Fitting a nanobody to a BON domain-containing protein

Small side chains give a binder little to grip, and exposed backbone needs new hydrogen-bond partners once water is displaced. That was the problem at this site on a BON domain-containing protein from the Terrabacteria group, where helices and loops present glycine, alanine, serine and threonine among leucines and a few charges. All structures and binding outcomes here were computed, not measured.

Target sequence, possibly one domain of the protein: MPNPRRLYTIRIAGRLGATALSAFPSMACELRGSETVLTGRLEDRSALFGVLAQIEALDLDLVELRCVGSRARSPESGHDHSPDCG

Starting nanobody: QVQLQESGGGLVQAGGSLRLSCAASGTPVSKYNMGWYRQAPGKERELVAGILHKGITVYADSVKSRFTISRDNAKNTVYLQMNSLKPEDTAVYYCAAEDVYYADLNYWGQGTQVTVSS

Computed backbone of the complex, before any changes:
């Protein structure tokens, strides 16, 4: 399937509130302990860098960025830090 | 103890303008993500505008270009300039201070009524 969109998860230190989360309208939010996890399908690399730039502009602490997009590779391989992310 | 006091609400004709103020005490407003929320009768409270601790502003789609949030750190006050008001903007408007890293530490004002008549 020629869908370039990838699913990304971004972990941010801290429990972001509704005001801060409104700066990330394309992302779904989950609070996980003392962290905030943003999840979303982003159109391309430019959209990803836009989200990362917003995180930086807000002086938020990026803990982890993962790309979990659609794939044909074996999911049984365990931890997947695949460079498939665009 | 952090306290927020809203002012500037009232009755205004459609197309008119109002400026809401949120004076804070007990903490500098620059330490928080400051937001204006509104709640109309029978509706959920919704974010209208925010000014984040680093100065970035956010707006609900329904008010963008008409409303402007700003912050005066010397007066420890956040403002909401509301232009081109519509009857659907009628609501109680609340000021909120949201901790940057611990959203469980939120402070709210008591609200100020805005009524827009046609």
């Amino acid at each position: 399937m020629p869908n370039p969109r990838r699913l990304y998860t971004i972990r941010i230190a801290g429990r972001l509130g509704a005001t801060a989360l409104s700066a990330f309208p394309s992302m779904a939010c989950e609070l996980r302990g003392s962290e905030t996890v943003l999840t979303g399908r982003l159109e391309d690399r430019s959209a990803l860098f836009g989200v990362l730039a917003q995180i930086e502009a807000l002086d938020l602490d990026l803990v982890e960025l993962r790309c979990v997009g659609s794939r044909a590779r074996s999911p049984e391989s365990g931890h997947d830090h695949s460079p498939d992310c665009g | 103890q952090v306290q927020l006091q809203e002012s500037g609400g009232g009755l205004v004709q459609a197309g008119g303008s109002l400026r809401l103020s949120c004076a804070a005490s007990g903490t500098p407003v620059s330490k928080y993500n400051m937001g204006w929320y509104r709640q109309a009768p029978g509706k959920e409270r919704e974010l209208v505008a925010g000014i984040l601790h680093k100065g970035i502003t956010v707006y609900a789609d329904s008010v963008k270009s008409r409303f402007t949030i700003s912050r005066d750190n010397a007066k420890n006050t956040v403002y909401l300039q509301m232009n081109s008001l519509k009857p659907e903007d009628t609501a109680v408007y609340y000021c909120a201070a949201e901790d940057v890293y611990y959203a469980d530490l939120n402070y709210w004002g008591q609200g100020t009524q805005v009524t827009v008549s046609s």

Numbering is sequential along each chain and follows no antibody scheme. Initially, the binder's N33, Y37 and E98 gathered around target T19. CDR2 spanned the helical stretches around target A20 and L58, while CDR3 paired with the loop at target R15.

The Y101G variant, built from the starting design, was predicted to be the weaker binder. This CDR3 tyrosine had hydrogen-bonded to the backbone of target D59 and paired its own backbone with that of target R15. Glycine gave no reliable pose, perhaps because it removed the ring and loosened the loop. Tyrosine stayed.

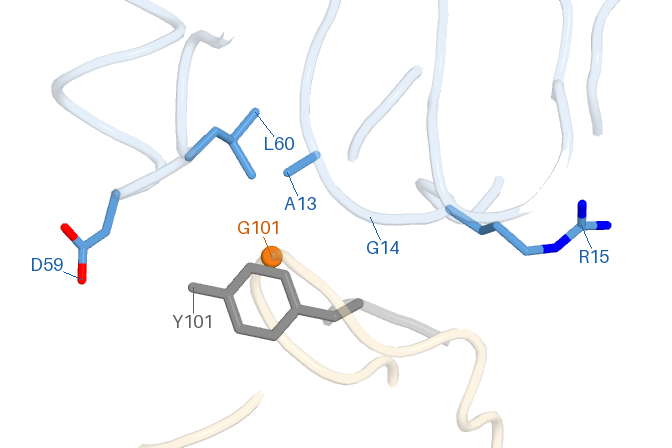
Y101G, with the old residue in gray, the new in orange, and target A13, G14, R15, D59 and L60 in blue. Dashes in these pictures mark polar contacts in a single prediction; only those that persist from model to model count as bonds in the text.

Following Y102N, the complex showed greatly improved predicted binding, and this variant became the running best. Both tyrosine and asparagine at this CDR3 position only grazed target R15, so the contacts did not explain the gain. An effect on loop shape is one possibility.

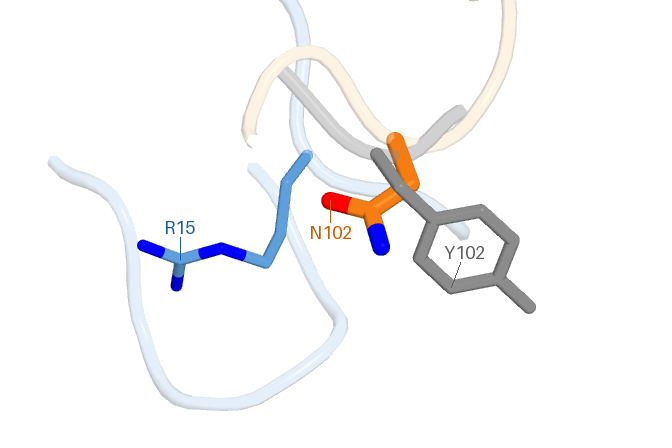
Y102N beside target R15.

Compared with the running best, the binder carrying N102P showed a large loss of predicted affinity and was dropped. Asparagine had only brushed target R15, yet the proline variant could not be placed with confidence. Proline restricts backbone angles and lacks an amide hydrogen, either of which may have disturbed CDR3.

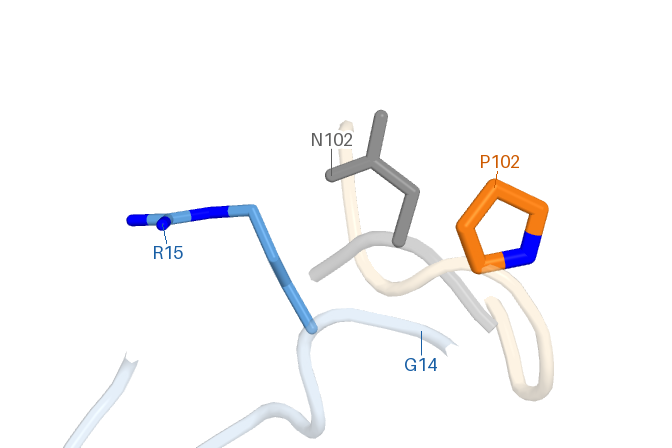
N102P with target G14 and R15.

E98S likely disfavored complex formation, so glutamate was retained. From CDR3, it had lain against target G17 and T19 and hydrogen-bonded to the T19 side chain and the T19 and A20 backbone. The shorter serine scarcely reached T19. Binder N33 and Y37 also lost contacts with T19, although binder L47 gained packing against target A18 and T19.

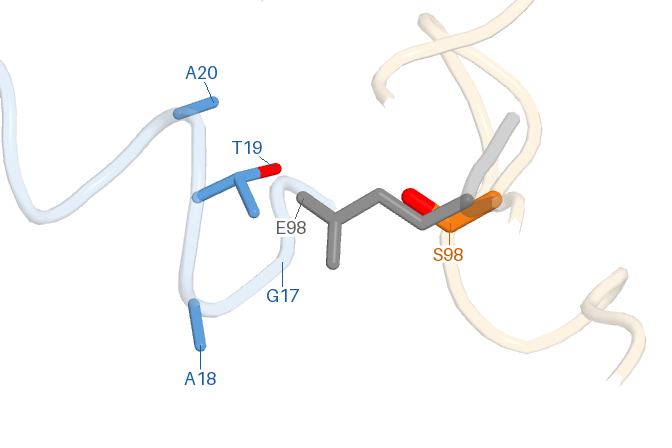
E98S with target G17, A18, T19 and A20.

Built from the running best, the A103Q variant was a much weaker binder in the prediction and was discarded. This CDR3 position kept its backbone bond to target R15, and glutamine added packing on target L31. However, binder Y37 lost its bond to the target T19 backbone, and binder E98 lost packing on G17 and T19. The extra bulk may have shifted the interface.

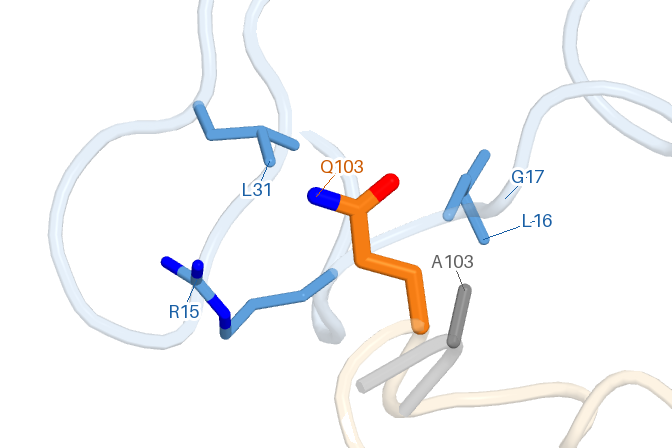
A103Q with target R15, L16, G17 and L31.

After V100P, the modelled complex showed improved binding, and the mutation was carried forward. Proline, like valine, only skimmed target L16 and L60, while the binder's framework L47 gained packing on target T19. Proline may have helped by stiffening CDR3 in a suitable shape.

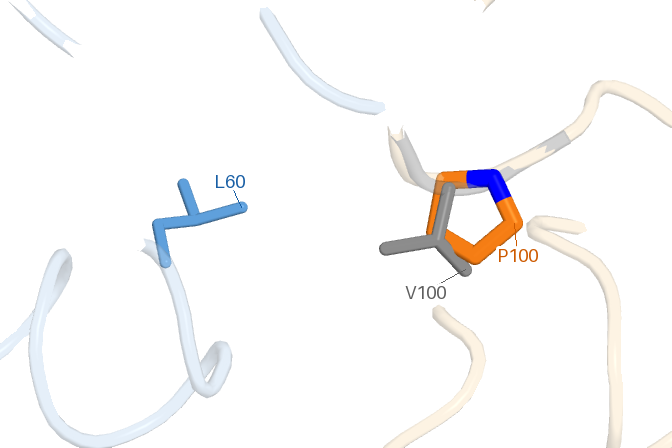
V100P near target L60.

Relative to the running best, L52F brought a large loss of computed affinity, and leucine stayed. Both side chains reached from CDR2 to target T19, A20 and L58, but the ring probably needed more room. Binder H53 lost its bond to the target L58 backbone, and binder L47 and V58 lost packing on target T19 and S22, respectively.

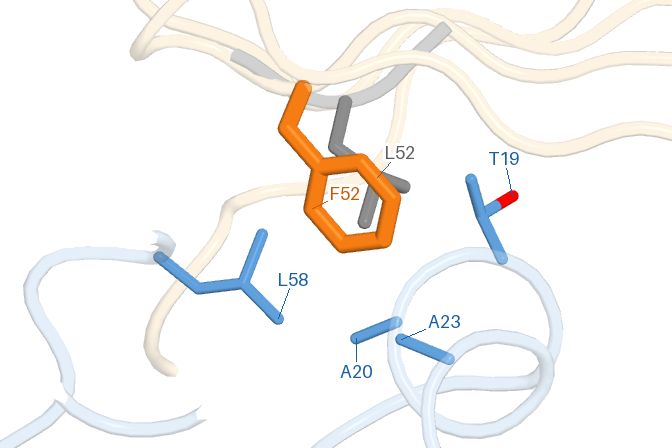
L52F among target T19, A20, A23 and L58.

Y101F was predicted to leave complex formation essentially unaffected and was not adopted. Removing the hydroxyl cost the bond to the target D59 backbone, but packing on target L60 and backbone pairing with target R15 survived. Binder H53 gained packing as L47 and I56 lost some. The hydroxyl appeared dispensable.

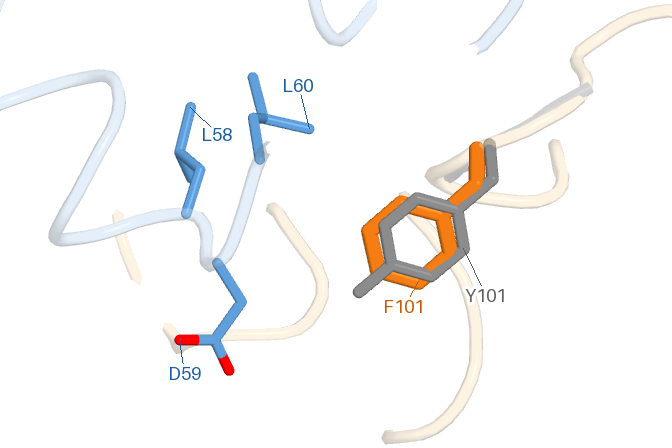
Y101F with target L58, D59 and L60.

The N102I variant was modelled as a far weaker binder than the running best, so asparagine remained. Contact with target R15 stayed marginal, binder A103 gained packing on target L16, and binder L47 lost it on target T19. These shifts hardly explained the drop, though a beta-branched residue might suit this loop poorly.

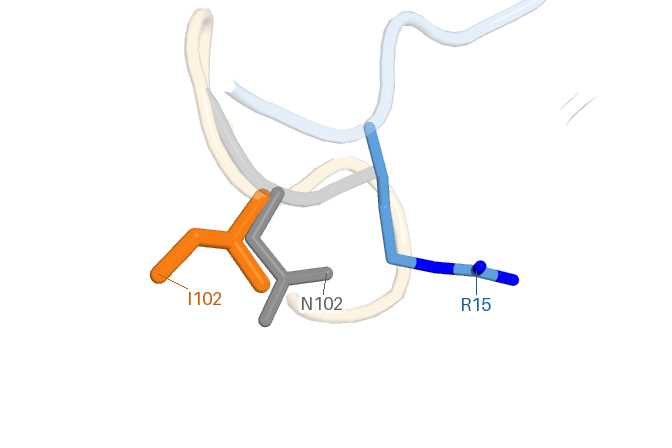
N102I beside target R15.

Following V58T in CDR2, predicted binding improved, giving a new running best. Threonine is shaped much like valine and preserved the packing on target S22 and A23. Its hydroxyl added a hydrogen bond to S22, the likely source of the gain, even as binder L47 lost its packing on target T19.

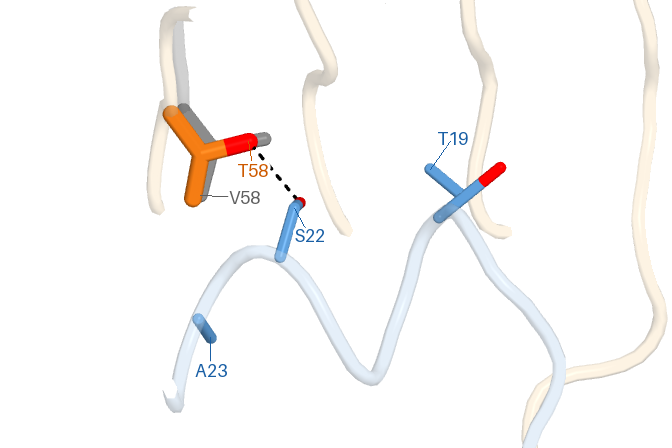
V58T with target T19, S22 and A23.

Against the running best, the binder carrying N33R showed a steep loss of predicted affinity and was set aside. The CDR1 asparagine had rested against target T19, whereas arginine yielded no trustworthy pose. A long, charged side chain was probably hard to accommodate there.

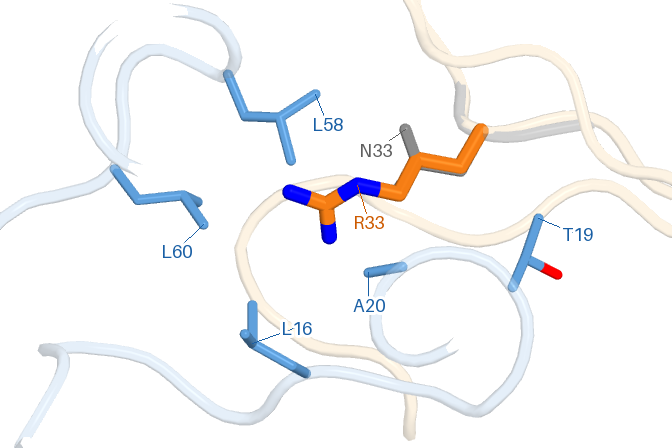
N33R laid onto the earlier design's pose, with target L16, T19, A20, L58 and L60.

N33V likely disfavored complex formation and was not kept. Valine touched target A20 as well as T19, and binder L47 regained T19. However, binder L52 lost packing on T19, and binder Y37 and E98 lost their contacts with target A18. Extra local packing apparently came at the neighbors' expense.

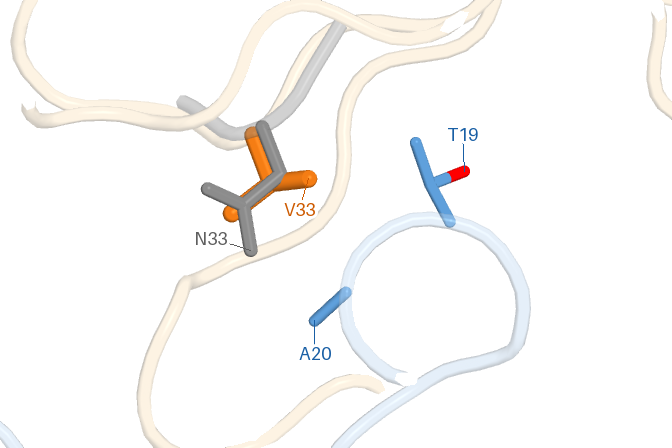
N33V with target T19 and A20.

The E98F variant was predicted to be a much weaker binder and was rejected. In the running best, glutamate hydrogen-bonded to the backbone of target A18, T19 and A20, at the start of a helix, where free amide groups suit a carboxylate. Phenylalanine's ring cannot replace those bonds, and no dependable pose emerged.

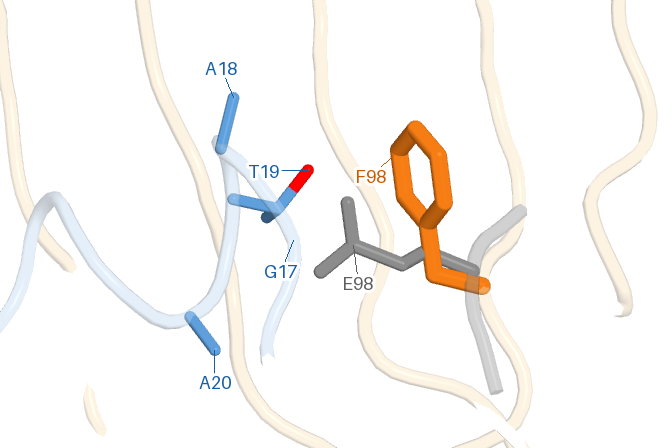
E98F laid onto the earlier design's pose, with target G17, A18, T19 and A20.

After T58D, the complex showed severely impaired modelled binding, so threonine stayed. Aspartate still touched target S22 but lost the hydrogen bond to it and the packing on target A23. Binder Y37 also lost packing on target A18 and its bond to the T19 backbone. This spot seemed to prefer a neutral, partly nonpolar side chain.

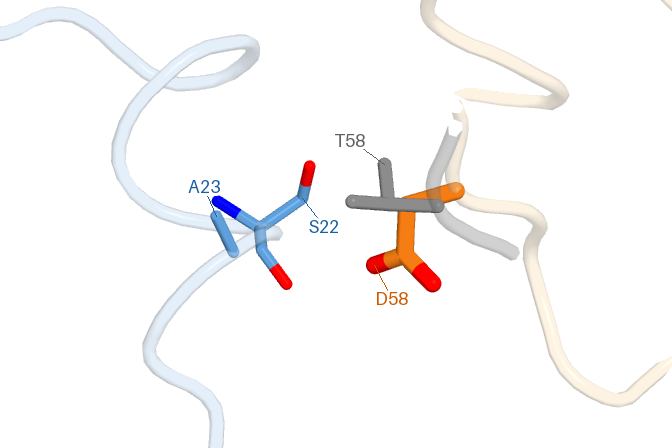
T58D with target S22 and A23.

Compared with the running best, the L52D variant showed a large loss of expected affinity and went no further. Leucine had nestled against target T19, A20 and L58, while aspartate left the binding pose uncertain. Burying a charge against this mostly nonpolar patch was probably too costly.

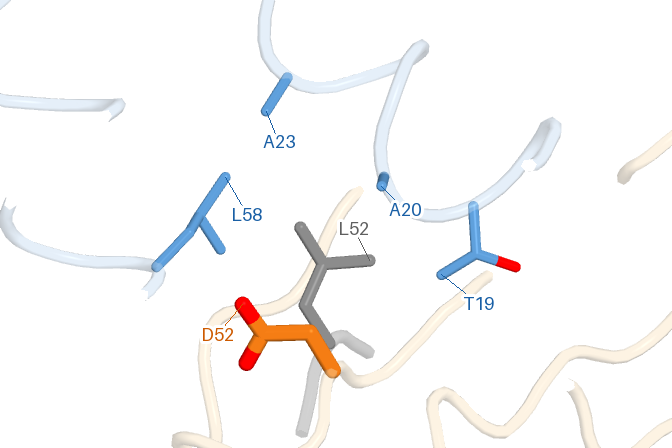
L52D laid onto the earlier design's pose, with target T19, A20, A23 and L58.

D99H likely left complex formation about the same, and aspartate was retained. Neither residue at this CDR3 position made lasting contact with the target. Binder Y101 regained its bond to the target D59 backbone, without evident benefit.

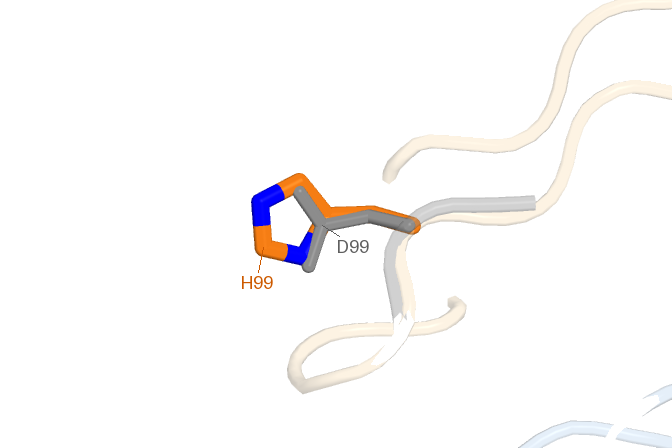
D99H, with no target residue close enough to be drawn.

The D104E variant was computed to be neither clearly stronger nor weaker than the running best and was not adopted. Both acids formed a salt bridge from CDR3 to target R15, whose flexible side chain could presumably adjust to the extra length.

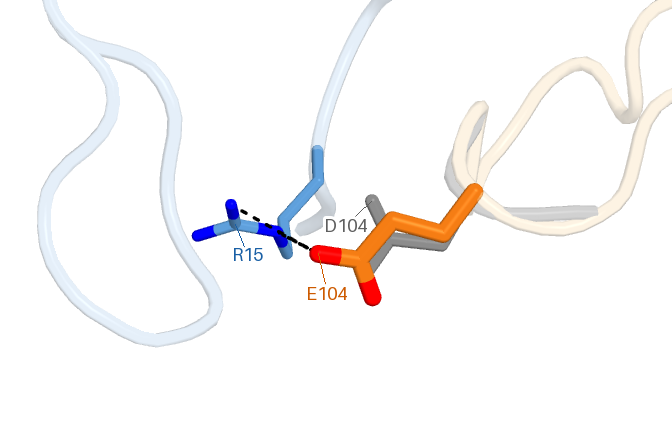
D104E beside target R15.

Following Y101F, this time with T58 in the binder, predicted binding was essentially unchanged, and tyrosine stayed. Both residues packed against target L60 and paired with the target R15 backbone. A new salt bridge from binder K54 to target D59 and added packing of binder D104 on R15 brought no clear advantage.

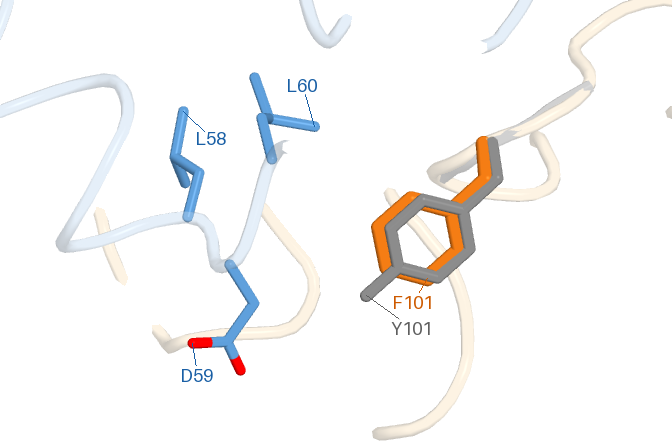
Y101F near target L58, D59 and L60.

The best design overall carried V58T, V100P and Y102N. It was predicted to bind far better than the starting nanobody, with a confidently modelled interface.

Final sequence: QVQLQESGGGLVQAGGSLRLSCAASGTPVSKYNMGWYRQAPGKERELVAGILHKGITTYADSVKSRFTISRDNAKNTVYLQMNSLKPEDTAVYYCAAEDPYNADLNYWGQGTQVTVSS

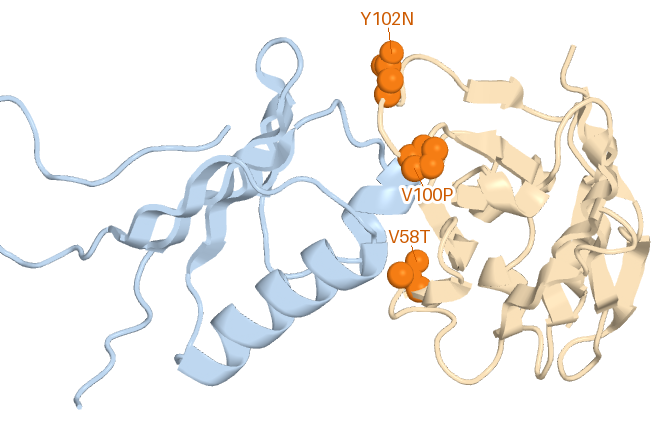
The whole final complex, with the target in pale blue, the binder in pale orange and side chains that differ from the start as orange spheres.

The predictions favored a binder organized around the helix start at target A18 to A20. That meant glutamate at binder position 98 to reach the backbone, framework Y37 hydrogen-bonding to target T19, and asparagine at 33 alongside. In CDR2, they favored leucine at 52 for the nonpolar patch and threonine at 58 to combine packing with a hydrogen bond to target S22.

In CDR3, they favored backbone pairing with target R15 through an aromatic residue at 101 and a small one at 103, with either acid at 104 for the salt bridge. Proline at 100 and asparagine at 102 were preferred despite minimal target contact. The choices to avoid were extra bulk at binder positions 33, 52 or 103, valine at 33, aspartate at 52 or 58, loss of the carboxylate at 98, glycine at 101, and proline, isoleucine or tyrosine at 102.